Reshaping a minibinder against a Ruminococcus cysteine-rich protein

The target is a CPCC family cysteine-rich protein from Ruminococcus. Its site spreads over strands, loops and a little helix, mixing acidic side chains with nonpolar patches and exposed backbone.

Target sequence: MKVEKIQEYDIVKIKENGVVGTVVDIYSTKERKFYTVEDDARNADGGFDLYTCTEEQIEKVMNMEEMKCPCCGKRTVSEYDICDVCNWENDPVQLANPKLKGGANEMSLQEAIEAFKNGKEVK

Starting 68-residue minibinder: SYLKIRMYPMLFKMGMHRIIYTAKNKEEEIRALKEFYRLVDRYVPIPRLREKLLEIVAKHIEKVERRQ

Computed backbone of the complex, before any changes:
């Protein structure tokens, strides 16, 4: 996977002013892409300032880990997300140990893959 | 400061792991998850990340509640 792309929920630093914030929106015009960055620090009013940035104005500090669902491959899920296609919960322990039952899911990853292929419930 | 920002996803993973793999029964797991929900709500300051993590915990609680 290429890691250069900035995604929603990435933590970034605004180069000009040093603000560290979270990407809360990404949108494009026909000319260019813009990133709305929410300041992680509270402002004087107790809220969070928003900045409109281009890719050149920010640098990625951290990203939220996402992957294709290991059971069905049809959705992008973060850790412990429940896939809305196959119902597999993305437990990193069961991912690393595909025969392990009784984690976030009652069945193992191997069992869930087989169940999904056969149109049976993943639980 | 970079490590501090990264802490919330790692601490969340560790909390979920601990509860799922050490709870003695369904009732204890649900109780611990509800307390964890309150901790995430109180201590994760980034609103969109907080909302995402709370949704994960809530959906897991519902799943555990439906177990036989």
């Amino acid at each position: 996977m290429k890691v250069e792309k900035i995604q929603e929920y990435d933590i970034v630093k605004i180069k000009e002013n040093g603000v560290v914030g979270t990407v809360v929106d990404i949108y494009s015009t026909k000319e260019r892409k813009f990133y709305t960055v929410e300041d992680d620090a509270r402002n004087a009013d107790g809220g969070f300032d928003l900045y409109t940035c281009t890719e050149e104005q920010i640098e990625k500090v951290m990203n939220m880990e996402e992957m294709k669902c290991p059971c069905c491959g049809k959705r992008t899920v973060s850790e412990y997300d429940i896939c809305d296609v196959c119902n597999w919960e993305n437990d990193p322990v069961q991912l690393a140990n595909p025969k392990l039952k009784g984690g976030a899911n009652e069945m193992s990853l191997q069992e869930a893959i087989e169940a999904f292929k056969n149109g049976k419930e993943v639980k | 400061s970079y490590l501090k920002i990264r802490m919330y996803p790692m601490l969340f993973k560790m909390g979920m792991h601990r509860i799922i793999y050490t709870a003695k029964n369904k009732e204890e797991e649900i109780r611990a998850l509800k307390e964890f929900y309150r901790l995430v709500d109180r201590y994760v300051p980034i609103p969109r990340l907080r909302e995402k993590l709370l949704e994960i915990v809530a959906k897991h609680i519902e799943k555990v509640e439906r177990r036989q």

Residues belong to the binder unless marked as the target's. Helices 1 and 3 form most of the starting interface. All structures and shifts in binding here are computed predictions, untested by experiment.

The first candidate makes K59->T and K63->H in helix 3. K59 grazes target I82, while K63 packs against target I82, pairs with target E89 and hydrogen-bonds to target N105 and the backbone of target A104. The calculation strongly disfavors it relative to the start. No reliable pose emerges, perhaps because histidine lacks lysine's reach and dependable charge, though T59 may contribute.

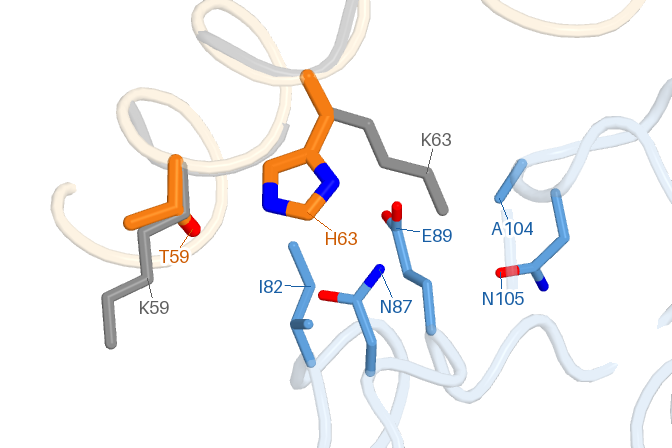
K63->H and K59->T near target I82, E89 and N105, with old side chains gray, new ones orange and target residues blue. Throughout, dashed lines are the polar contacts of just the one model drawn; the description keeps to bonds found in a majority of the models.

Next come R6->L, I46->E, I56->L and K63->F. R6 has no stable partner, I46 brushes target I11, I56 rests on target Y80, and K63 holds its polar network. This candidate is inferior by the score. The binder shifts, L56 meets target D81, and F63 lies against target I82, N87 and E89. Ring packing probably cannot replace lysine's polar bonds.

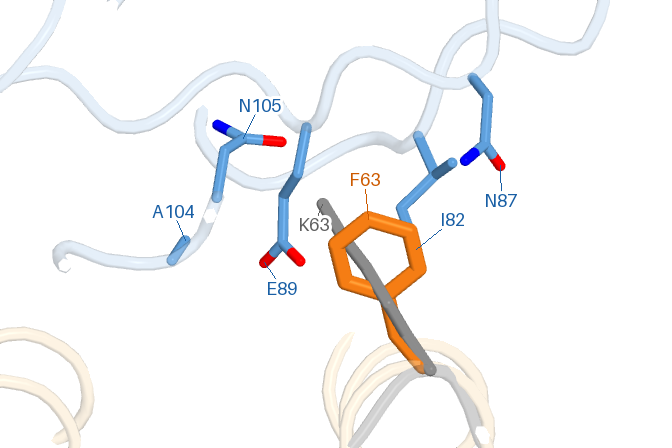
K63->F beside target I82, N87 and E89.

Y2->K and I46->H replace an uninvolved tyrosine and the loop residue near target I11. By the model, binding is about as likely as before. In a shifted pose, H46 meets target V24 and P45 meets target F48, apparently to no net benefit. The start remains the current lead.

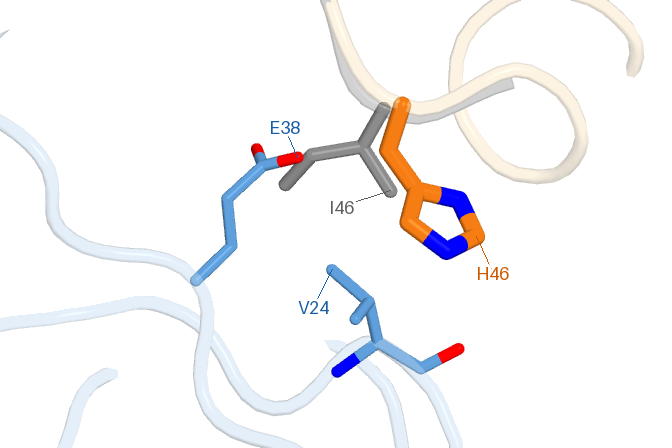
I46->H with target V24 and E38.

V57->I and H60->R alter helix 3, where V57 has no lasting contact and H60 hydrogen-bonds to target E89 and touches target A104. The pair is expected to enhance affinity and becomes the current lead. I57 stays uninvolved, but R60 salt-bridges target E89 and bonds to the backbone of target A104, while K59 gains target D81. Arginine's long, charged side chain plausibly serves carboxylate and backbone together.

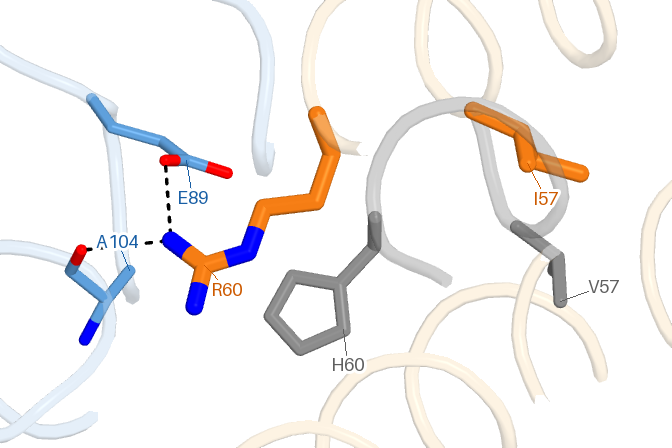
H60->R and V57->I with target E89 and A104.

On that background, S1->D changes a terminus skimming target D40, and K63->L replaces the lysine paired with target E89. The model makes this candidate much less likely to bind. D1 finds no partner, L63 scarcely reaches target E89, and R60 loses its packing there. Leucine's inability to pair with an acid is the likely cause.

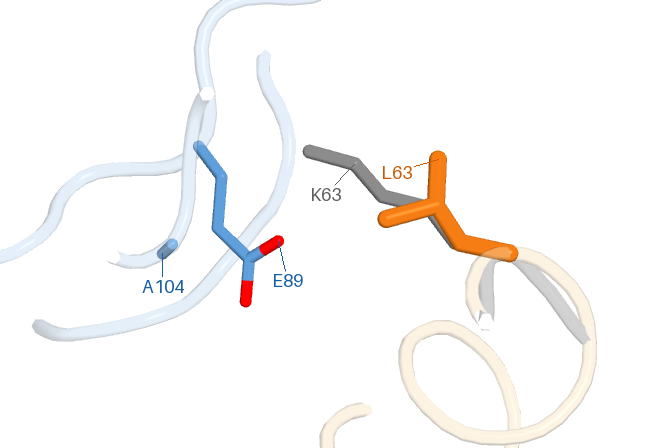
K63->L near target E89 and A104.

S1->H revisits the terminus alongside R48->K, whose arginine hydrogen-bonds to target Q7 and leans on target Y9. The score is essentially level, and neither is kept. H1 is free, while K48 pairs with target D10 but approaches target K60, so attraction and repulsion may cancel.

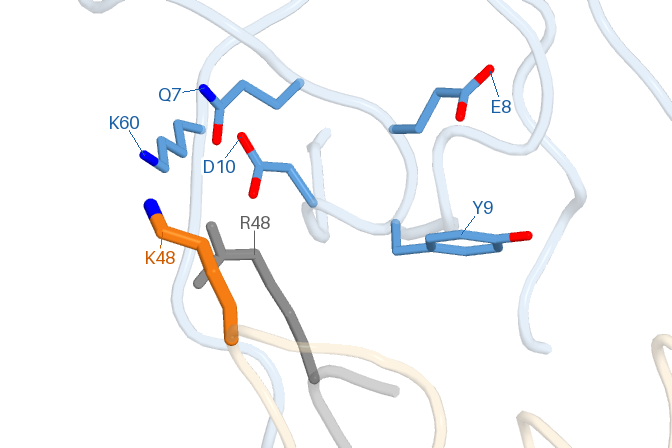
R48->K among target Q7, Y9, D10 and K60.

Another candidate combines Y2->R, I5->L, I46->D and R48->E. Y2 grazes target D40, I5 contacts target I11, and both I46 and R48 touch target Y9. The calculation shows no real preference, so the current lead stands. The binder moves, placing R2 on target V24, L5 on target Y9 and R6 against target D40, while D46 and E48 disengage. It looks like an even trade.

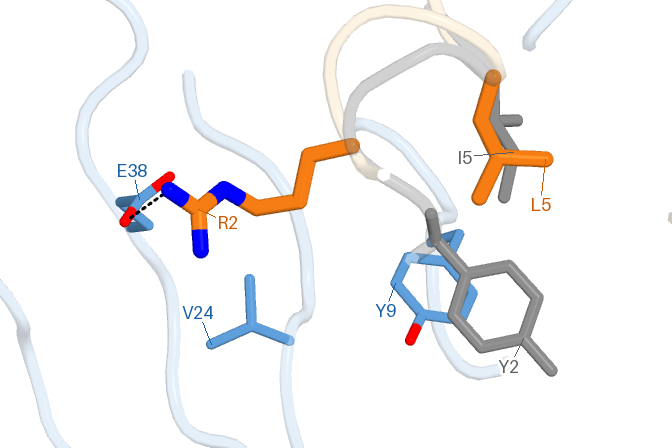
Y2->R and I5->L with target Y9, V24 and E38.

I5->Y and F12->W enlarge helix 1 residues, the first resting on target I11, the second just reaching target M64 and E79. A large reduction in affinity is expected. W12 settles on target M64, but Y5 holds nothing. Either ring may be too bulky, though the contacts hardly explain so large an effect.

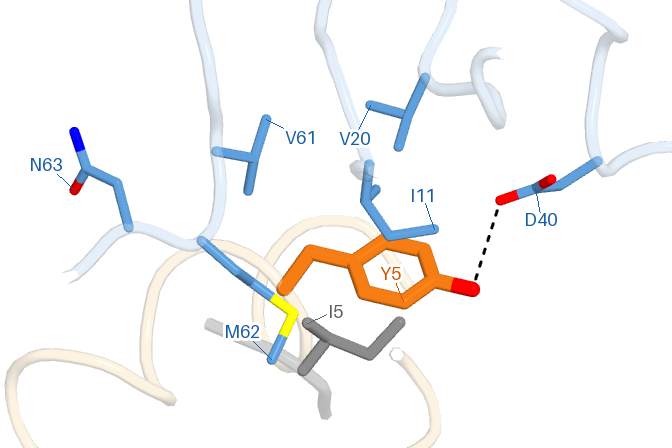
I5->Y near target I11, V20 and N63.

I5->R, P9->R, R48->E and R67->M arrive together. Beforehand, I5 touches target I11, P9 target N63, R48 target Q7 and Y9, and R67, faintly, target E106. This set is favored by the calculation and carried forward whole. In the new pose R9 salt-bridges target E65, K13 pairs with target D10, and M14 and H17 cover target Y9. R5 and E48 lack partners, and M67 skims target A104. A cation suits this acidic loop, and removing proline may steady helix 1, but no change is isolated.

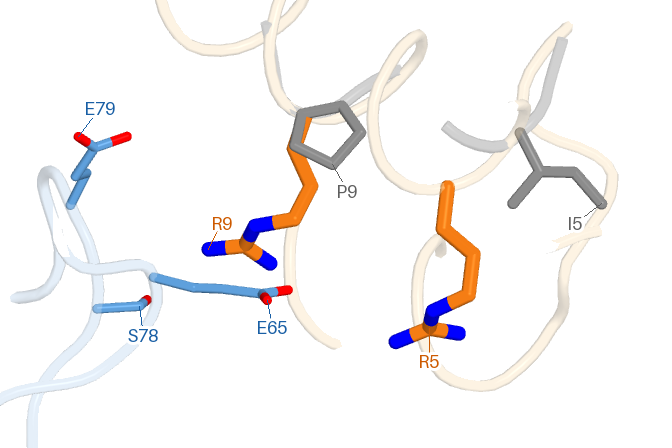
P9->R and I5->R with target E65, S78 and E79.

H17->I replaces a histidine lying on target Y9 and T22, while K63->E reverses the charge facing target E89. By the score, the result is far inferior. The binder cannot be placed with confidence. Repulsion between the glutamates is a reasonable guess, consistent with earlier replacements of K63.

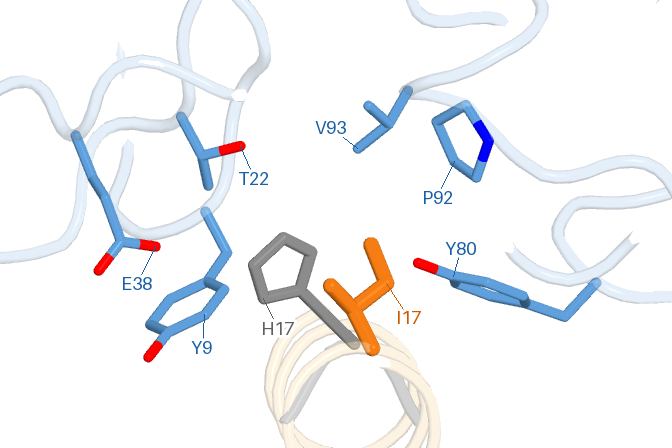
H17->I near target Y9, T22 and Y80.

The following candidate carries M14->F, I20->S, Y21->N and I56->P. M14 contacts target Y9, both isoleucines pack against target Y80, and Y21 hydrogen-bonds to target D91 while covering target V93 and G103. It is heavily disfavored by the calculation. No dependable complex forms, presumably because small polar residues surrender hydrophobic packing and proline disrupts helix 3.

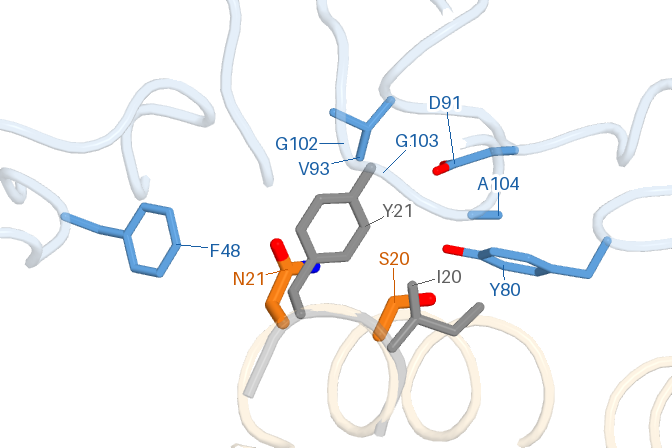
Y21->N and I20->S with target Y80, D91, V93 and A104.

Y21->W and I56->S again alter the partners of target D91 and Y80, respectively. Binding becomes less likely, by the model. The pose shifts, yet W21 retains the bond to target D91 and the nearby packing. S56 hydrogen-bonds to target D81 but leaves target Y80, making serine the likelier culprit.

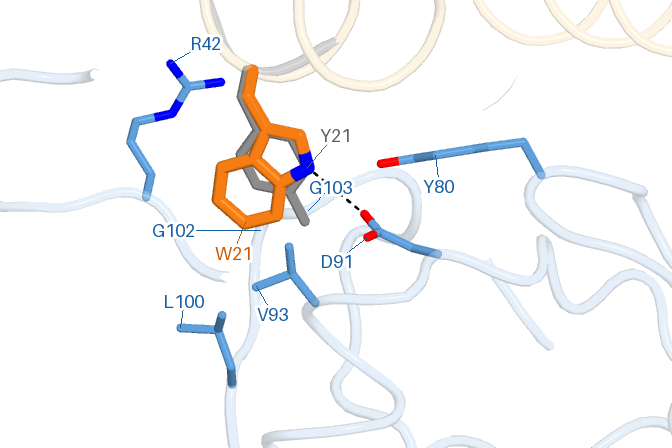
Y21->W among target D91, V93, L100 and G103.

R18->K and R60->Y exchange arginines, the first bonded to target Y9 and E38, the second to target E89 and A104. This is expected to reduce affinity sharply. The binder moves, K18 disengages, and Y60 keeps the packing without the polar bonds. As with histidine, a largely neutral ring seems a poor substitute for arginine here.

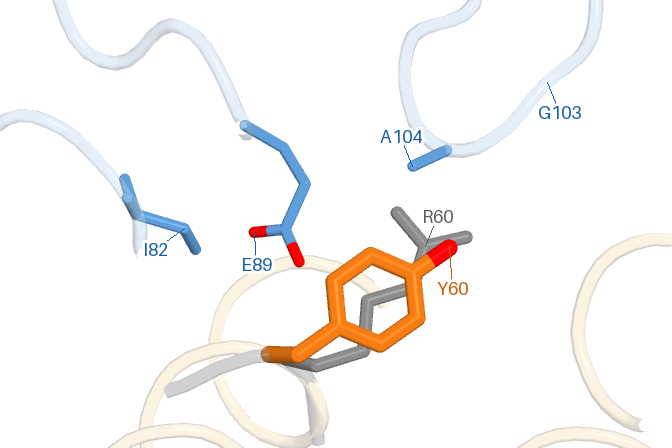
R60->Y beside target E89 and A104.

Then come R6->N, R9->D, M10->F and K59->P. R6 brushes target Q7, M10 touches target E8, and R9 and K59 pair with target E65 and D81, respectively. The score rates this candidate inferior. In an altered pose N6 and F10 reach target Y9, but D9 confronts target E65 and P59 loses the salt bridge. Repulsion and a mid-helix proline probably outweigh the gains.

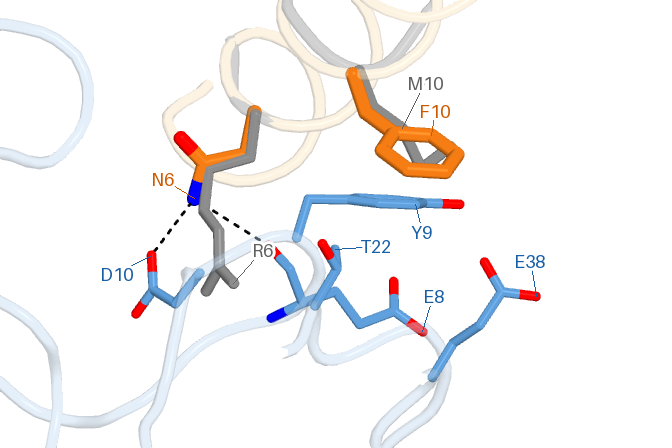
R6->N and M10->F with target Y9, D10 and T22.

R18->F replaces the partner of target Y9 and E38, and I57->V restores valine at a noncontacting position. Predicted affinity hardly moves, and the current lead stays. Neither new residue engages the target, so R18 appears dispensable. The shifted pose also separates M14 and H17 from target Y9 and K13 from target D10, suggesting that those same losses do not alone explain the previous three results.

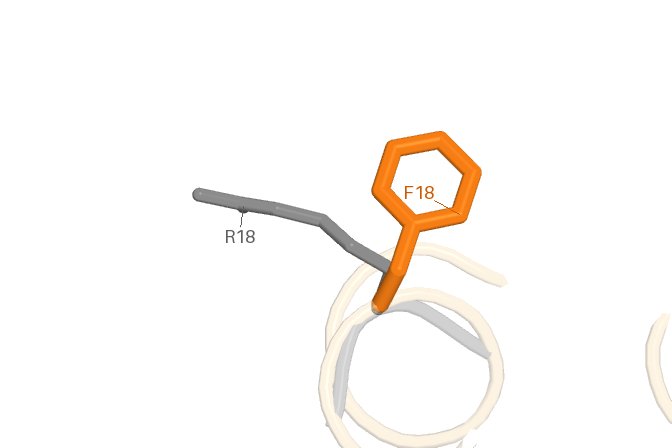
R18->F, with no target residue near enough to draw.

P45->D in a loop and E55->R in helix 3 change residues without steady target contacts. The candidate is superior by the score and becomes the current lead. Both positions stay off the interface, although R9 gains a salt bridge to target E79 and K59 packs against target I82. Direct contacts do not explain the gain, which may reflect long-range electrostatics or loop geometry.

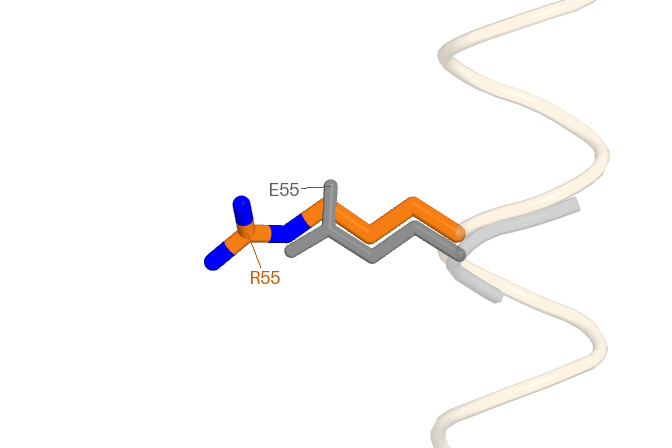
E55->R, with no target residue within drawing distance.

This is the best design overall, strongly favored over the start and with a confidently predicted interface. It carries I5->R, P9->R, P45->D, R48->E, E55->R, V57->I, H60->R and R67->M.

Final sequence: SYLKRRMYRMLFKMGMHRIIYTAKNKEEEIRALKEFYRLVDRYVDIPELREKLLRIIAKRIEKVERMQ

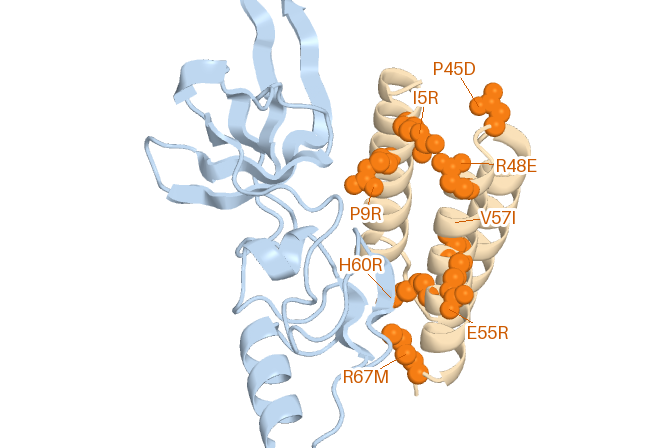
The final complex, with the target pale blue, the binder pale orange and side chains differing from the start as orange spheres.

The predictions favor long cations facing this target's acids. K63 and R60 appear central, sharing target E89 and the backbone of target A104, with K59 at target D81 and R9 near target E65 and E79. They also favor hydrophobic side chains at 16, 20 and 56 around target Y80, and an aromatic hydrogen-bond donor at 21 for target D91. Positions 18, 46, 48 and 57 look more forgiving. With the caution that changes always came in groups, the calculations argue against replacing K63, a ring at 60, an acid at 9, small polar residues in the hydrophobic patch, bulkier rings at 5 and 12 together, and proline within helix 3.